Designing an antibody fragment against Cas2

How can an antibody hold a surface where arginines and lysines crowd around exposed aromatic rings? Those long side chains are charged at the tip and oily along the stem, and taking their charges out of water has a cost. This was the problem posed by a largely helical site on Cas2, a CRISPR-associated endoribonuclease from Bacillales. No binder here was made or tested; structures and outcomes alike were computed.

The target sequence was: MRRYVIVSYDISDPRRWRKVYKIVRGYGTHIQYSVFLCQLTERDEAELRELLLDVIHHSMDQVIFARLGTVQSKAAERNMTCIGRDFVPMDLKGFVF

The starting antibody Fv was: VH: QVQLQQSGAEVMKPGASVKISCKGTGYTDTDGFIEWVKQRPGHGLERIGEILELFDATNYNEKFRGKATFTADKSSKTAYMQLSSLTSEDSAVYYCARESINSHALEYWGQGTSVTVSS VL: DVLMTQTPLSLPVSLGDQASISCRSSQSLRDNSGYPSLEWYLQKPGQSPKLLIYKNSNRASGVPDRFSGSGSGTDFTLKISRVEAEDLGVYYCFQDFGEPSTFGGGTKLEIK

Predicted complex (target, then binder):
Amino acid sequence: MRRYVIVSYDISDPRRWRKVYKIVRGYGTHIQYSVFLCQLTERDEAELRELLLDVIHHSMDQVIFARLGTVQSKAAERNMTCIGRDFVPMDLKGFVF
Amino acid sequence: QVQLQQSGAEVMKPGASVKISCKGTGYTDTDGFIEWVKQRPGHGLERIGEILELFDATNYNEKFRGKATFTADKSSKTAYMQLSSLTSEDSAVYYCARESINSHALEYWGQGTSVTVSS
Amino acid sequence: DVLMTQTPLSLPVSLGDQASISCRSSQSLRDNSGYPSLEWYLQKPGQSPKLLIYKNSNRASGVPDRFSGSGSGTDFTLKISRVEAEDLGVYYCFQDFGEPSTFGGGTKLEIK
């Protein structure tokens, strides 16, 4: 079962930030500086967590996973709203939900 | 089609600075890294560092920290590398290269900029 | 730094031969999908480098199927099943797992 997950990270070192960015972009699309919308199975999320744990500094860095619901339910369209700059110019409009 | 066009060859004196440009066309996204690569005559390829235009995030090989400085102009899709305090060891061809969205590898390369440092 | 050691430094061949180029890393390579973060590039005389292989075994767009990448951990191989004149040049492996990212020293493929 594939789920929408917001992955948000705060990485204090530029070299670790680069690695985190390159890892997470393999699982989703960026929506803000350090925020991605990902579509993950349970296995995908476990893999992502393992990869990030190898890279982050456990006391200086933070990664938050916020699950929004299944892809079949179109949870991103229902559970995400936006003010200011629209999602429409982002790649989310190009992905059919 | 994606193209990277670099500025022309430079002949420089020791101690001077030079700024090389890399203008991209044929893509609209800004979320790929622009890499800078050095190739001295008779030597292989050496990665200098990178810039992510989207966030102006830079990363340098420590060997080149203080030697190279990256900047970018998102509106013109142009990346820049400045080399300071030039010596004969800086004489090389310098490439810019950009990731593709499909491979996240350096699919697009500029034509190279030759820098010659002579007294 | 992750050291990338390529062998041989020079590989003379006849057209139509199979060629094999080795790349060894000083530490094990990993990527997001469990594939190593290993790439192969070809630089023909007077030209910019060209991407051949990414993530160890994936051919870039327009790269003929006579090119194949394989290996894991610390040992990687690029094979060319039937060398053509357009394949001549210098081959570089590249890792983007360790910091800094590094190229191998190069392998020159040339006519015997």

Numbering is sequential along each chain, with no antibody scheme, and binder residues are marked heavy or light. In the starting model, acidic residues from both chains paired with target R18, K22 and R25, while heavy F33, L52 and F55 covered the area around target W17 and Y21.

In the first trial, heavy F33->Y in CDR-H1 was predicted to enhance affinity over the starting design, and the variant became the running best. Phenylalanine had rested against target R18, Y21 and K22, and tyrosine stayed against Y21 and K22. Light Y35 also met target K22, while light F97 lost a backbone hydrogen bond to target K19. The added hydroxyl had no evident partner, so the contacts left the gain unexplained.

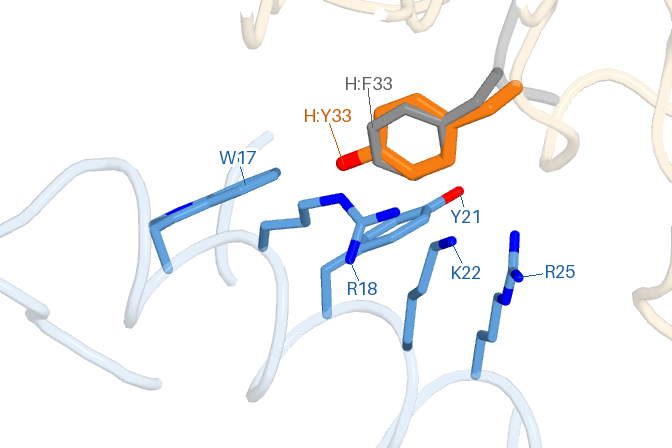
Heavy F33->Y is shown near target R18, Y21 and K22, with the old side chain gray, the new one orange and the target residues blue. Throughout, dashed lines are the polar contacts of just the one model drawn; a bond that most other predictions lack is treated as absent in the text.

Under heavy Y33->T, the predicted interface became far weaker. Tyrosine had covered target Y21 and K22, but with threonine the binder could not be placed reliably. A short, polar branch was probably a poor substitute for the ring's broad face.

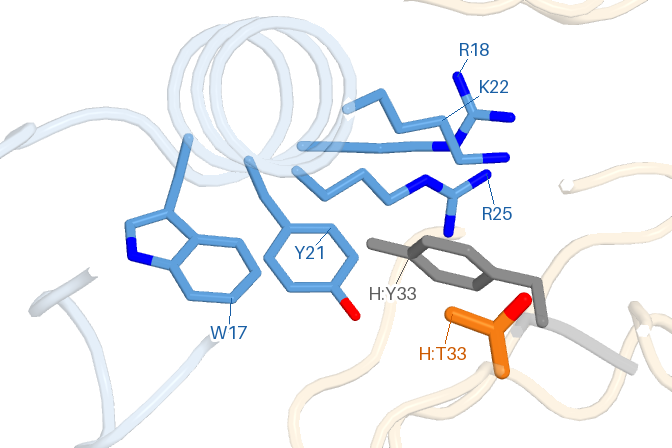
Heavy Y33->T is shown near target R18, Y21 and K22.

Next came heavy D31->N/A57->R/H104->N, which was predicted to bind far more weakly than the running best. Heavy D31 had made backbone hydrogen bonds with target Y21 and R25, heavy A57 had grazed target W17, and heavy H104 had leaned on target R25. The variant gave no trustworthy arrangement, and no single substitution could be blamed.

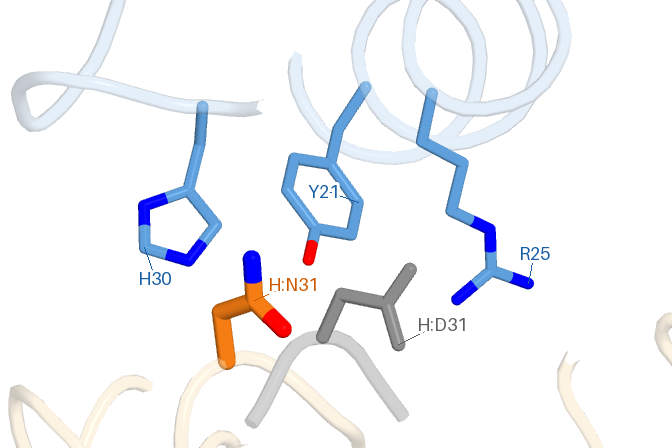
Heavy D31->N is shown with target Y21, R25 and H30, the variant laid onto the earlier design's pose.

Once heavy A57->R/heavy H104->N/light G34->K was made, the binder was expected to grip more tightly than the running best, and all three were carried forward. Heavy R57, in CDR-H2, lay against target W17 and hydrogen-bonded to target Y33, a pairing suited to its oily stem and polar tip. Heavy N104, in CDR-H3, nestled against target K22 and hydrogen-bonded to its backbone and to target R25. Light K34, like the glycine before it, only brushed the target. The gain came despite a lost salt bridge between heavy E50 and target K22, and the credit belonged to the set.

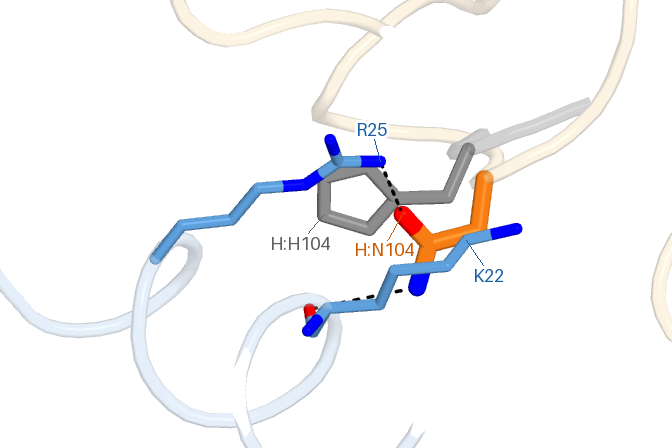
Heavy H104->N is shown with target K22 and R25, the old binder laid onto the new pose.

Light D31->F, in CDR-L1, was predicted to preserve the affinity of the running best and was not kept. Aspartate had no lasting target contact, and phenylalanine merely skimmed target I23 and V55, probably burying too little surface to matter.

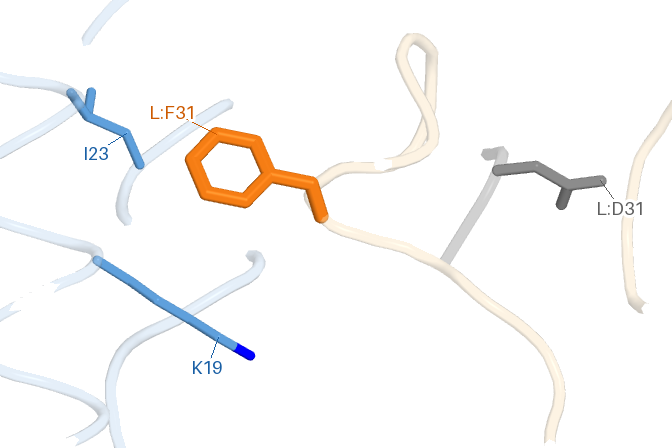
Light D31->F is shown with target K19 and I23, the old binder laid onto the new pose.

Under heavy D31->N alone, the modelled interface became weaker. This CDR-H1 position kept its backbone hydrogen bonds with target Y21 and R25, although heavy E99 lost its close fit against target R25. Asparagine has nearly the shape of aspartate, so the missing negative charge near a basic surface was a plausible cause.

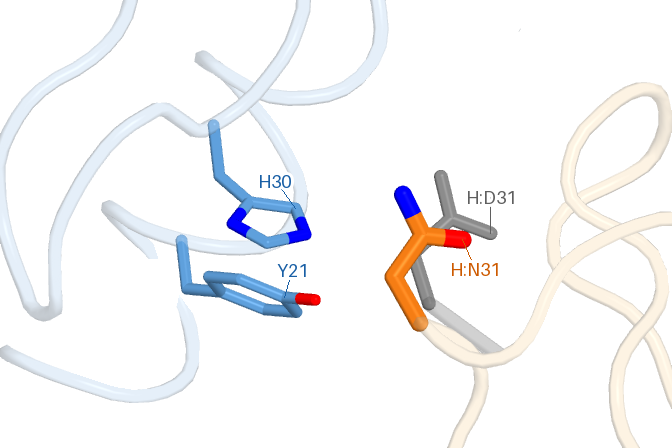
Heavy D31->N is shown with target Y21 and H30.

The heavy Y33->I/heavy F55->Y/light Y35->D variant and the running best were predicted to bind about equally, so the variant was set aside. Isoleucine held target K22 but gave up R18 and Y21, and light D35 lost the tyrosine's contact with target L51. Heavy Y55, in CDR-H2, added hydrogen bonds to target H30 and the backbone of target Q32 and S34. Gains and losses may have cancelled.

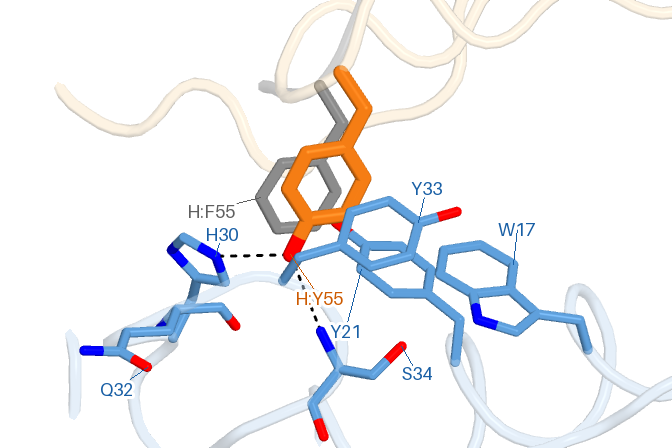
Heavy F55->Y is shown with target W17, H30, Q32, Y33 and S34.

Once heavy Y33->P was made, the computed grip was looser than that of the running best. Tyrosine had spanned target R18, Y21 and K22, whereas proline scarcely reached target R25. Nearby, heavy D31 lost its backbone hydrogen bond to that arginine, suggesting that proline disturbed the loop as well as removing surface.

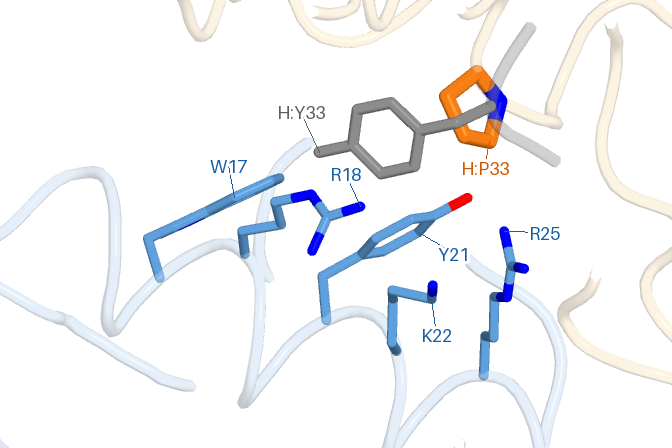
Heavy Y33->P is shown with target R18, Y21, K22 and R25.

Heavy L52->Q, in CDR-H2, was predicted to reduce affinity compared with the running best. Leucine had sat against target W17 and Y21, but glutamine kept only W17, and heavy L54 came away from target H30. A polar amide was presumably a poorer match for those aromatic rings.

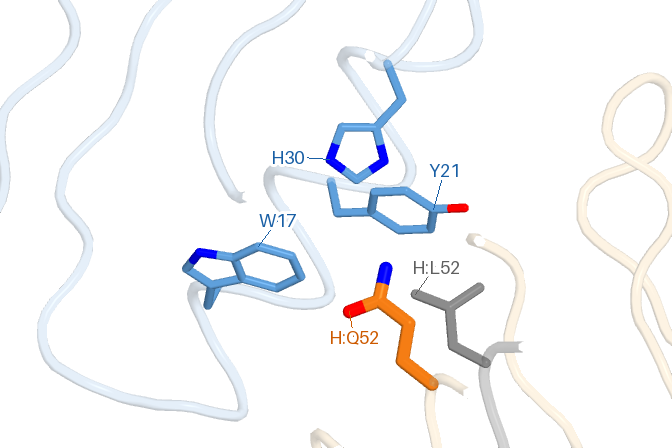
Heavy L52->Q is shown with target W17, Y21 and H30.

Under heavy D31->V/heavy R57->V/light K34->M, the predicted interface became weaker. Heavy V31 lacked the backbone hydrogen bonds to target Y21 and R25. Heavy V57 touched target Y33 without the former hydrogen bond, and both it and heavy F55 let go of target W17. Light M34 settled against target L51, but that hydrophobic contact apparently could not offset the combined losses.

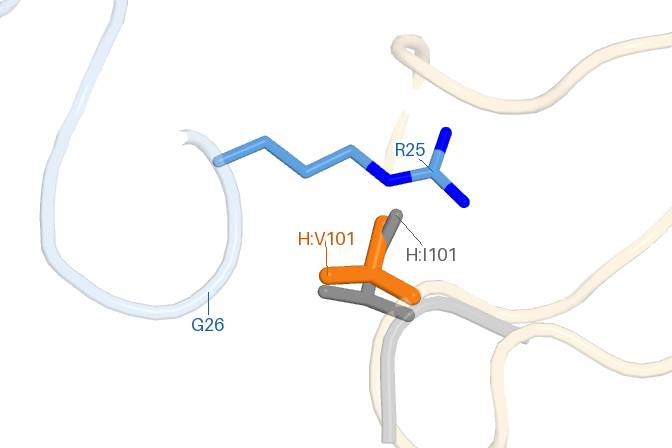
Heavy R57->V is shown with target P14, W17 and Y33.

The heavy I101->V variant was computed to bind about the same as the running best and was not retained. It was tried just before that triple substitution, on the same design. Both side chains rested on target R25, so the extra carbon seemed dispensable at this CDR-H3 position.

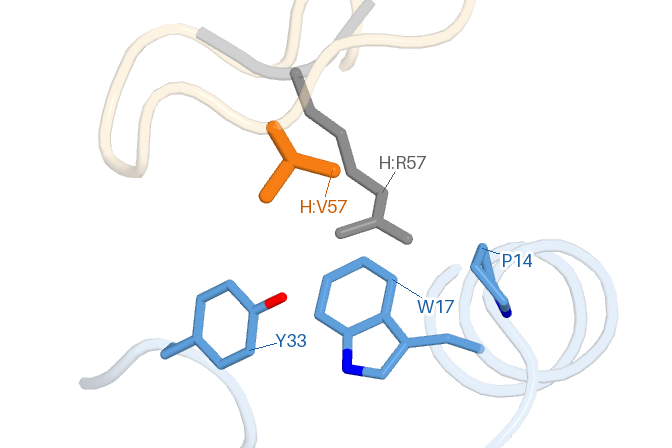
Heavy R57->V is shown with target P14, W17 and Y33.

Once heavy E99->D was made in CDR-H3, the binder was expected to grip more tightly, and it became the running best. Aspartate kept the salt bridges to target K22 and R25, though it no longer pressed against R25. Backbone hydrogen bonds appeared from heavy N104 to target K22 and from light D96 to target R15. The shorter acid may have let neighbouring loops settle better, even as heavy R47 came near the like charge of target R15.

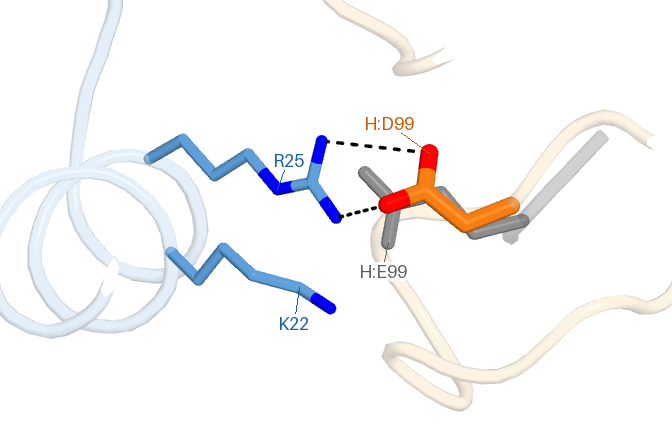
Heavy E99->D is shown with target K22 and R25.

Heavy L52->I, compared with the running best, was predicted to reduce affinity sharply. Isoleucine still met target W17 and Y21, but heavy F55 traded target Q32 for Y21, and light D96 lost a salt bridge to target R15. Branching nearer the backbone may have upset the fit, though the contacts hardly explained so large a loss.

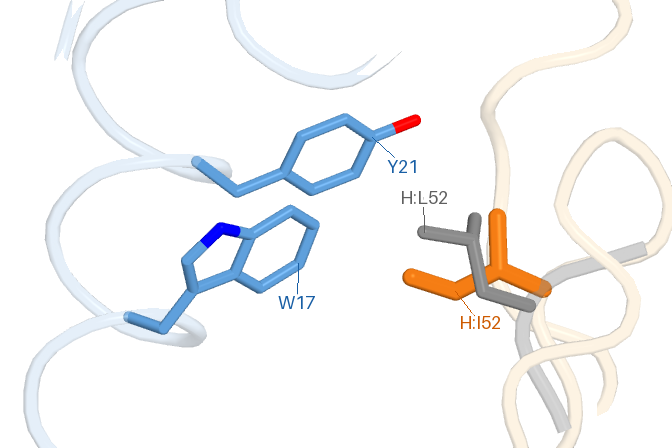
Heavy L52->I is shown with target W17 and Y21.

Under heavy L54->Y, the modelled interface became neither clearly stronger nor weaker, and leucine stayed. Tyrosine preserved the CDR-H2 contact with target H30 and added a hydrogen bond to target R85, while heavy T30 gained one to target H30. Heavy F55, however, lost target W17, perhaps offsetting the additions.

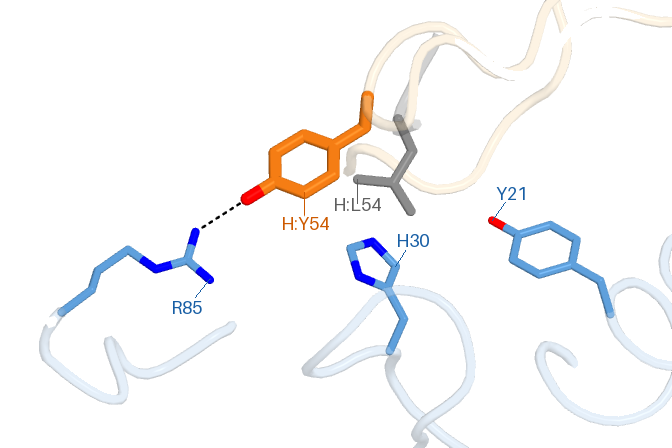
Heavy L54->Y is shown with target Y21, H30 and R85.

The heavy L52->K variant was predicted to bind far more weakly than the running best. Lysine still lay along target W17 and Y21, but the binder shifted, separating heavy L54 from target H30 and heavy F55 from target Q32, and breaking heavy D31's backbone hydrogen bond to target R25. A longer, charged side chain probably could not occupy leucine's place without moving its neighbours.

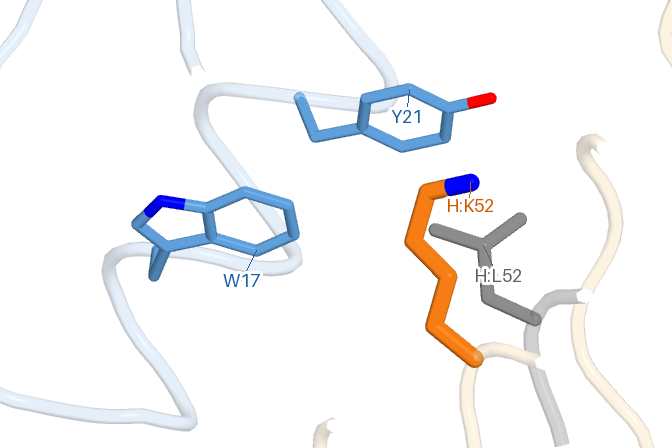
Heavy L52->K is shown with target W17 and Y21.

Once heavy N104->Y was made, the binder was expected to hold more loosely than the running best. Tyrosine remained against target K22 but lost asparagine's hydrogen bonds with target K22 and R25. A new bond from light N32 to target D54 apparently did not replace what the compact amide had supplied.

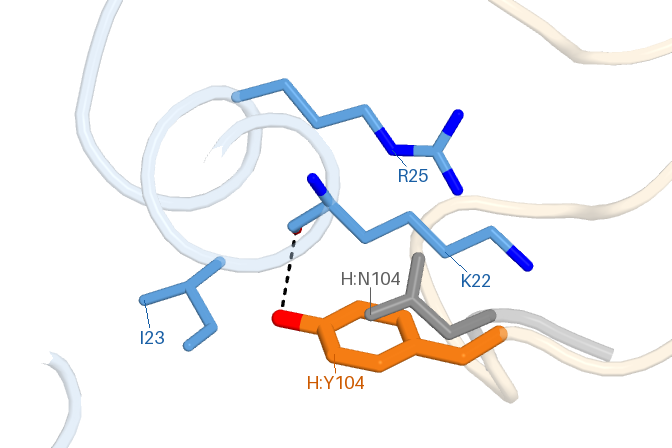
Heavy N104->Y is shown with target K22, I23 and R25.

The overall best design carried heavy F33->Y/A57->R/E99->D/H104->N and light G34->K. It was predicted to bind far better than the start, with moderate confidence in its modelled interface.

Its sequence was: VH: QVQLQQSGAEVMKPGASVKISCKGTGYTDTDGYIEWVKQRPGHGLERIGEILELFDRTNYNEKFRGKATFTADKSSKTAYMQLSSLTSEDSAVYYCARDSINSNALEYWGQGTSVTVSS VL: DVLMTQTPLSLPVSLGDQASISCRSSQSLRDNSKYPSLEWYLQKPGQSPKLLIYKNSNRASGVPDRFSGSGSGTDFTLKISRVEAEDLGVYYCFQDFGEPSTFGGGTKLEIK

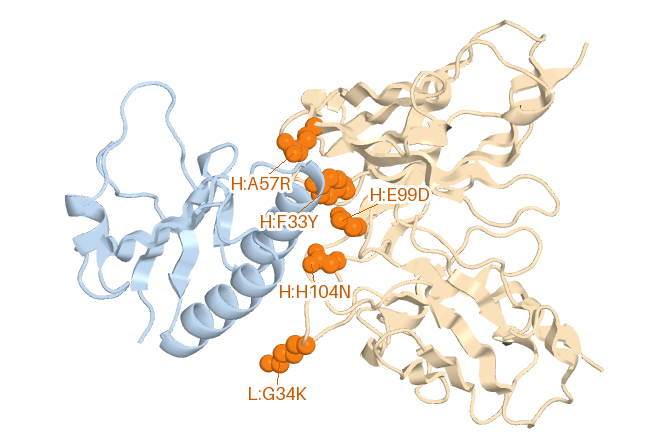
The whole final complex is shown with the target pale blue, the binder pale orange and the side chains that differ from the start as orange spheres.

So what did this target want? The predictions favored acids facing its basic residues: heavy E35 and E50 at target R18, light D96 and E99 around target R15, and the shorter aspartate at heavy 99 for target K22 and R25. Over the aromatic patch they favored tyrosine at heavy 33 and specifically leucine at heavy 52, with the ring of heavy F55 alongside. They also preferred aspartate at heavy 31 and a small hydrogen-bonding amide at heavy 104. Heavy R57, reaching target W17 and Y33, and light K34, finally paired with target E47, were supported only as members of a set.

The predictions argued against threonine or proline at heavy 33, removing the charge at heavy 31, tyrosine at heavy 104, and polar, charged or differently branched side chains at heavy 52. Adding rings at light 31 or heavy 54 brought no predicted benefit.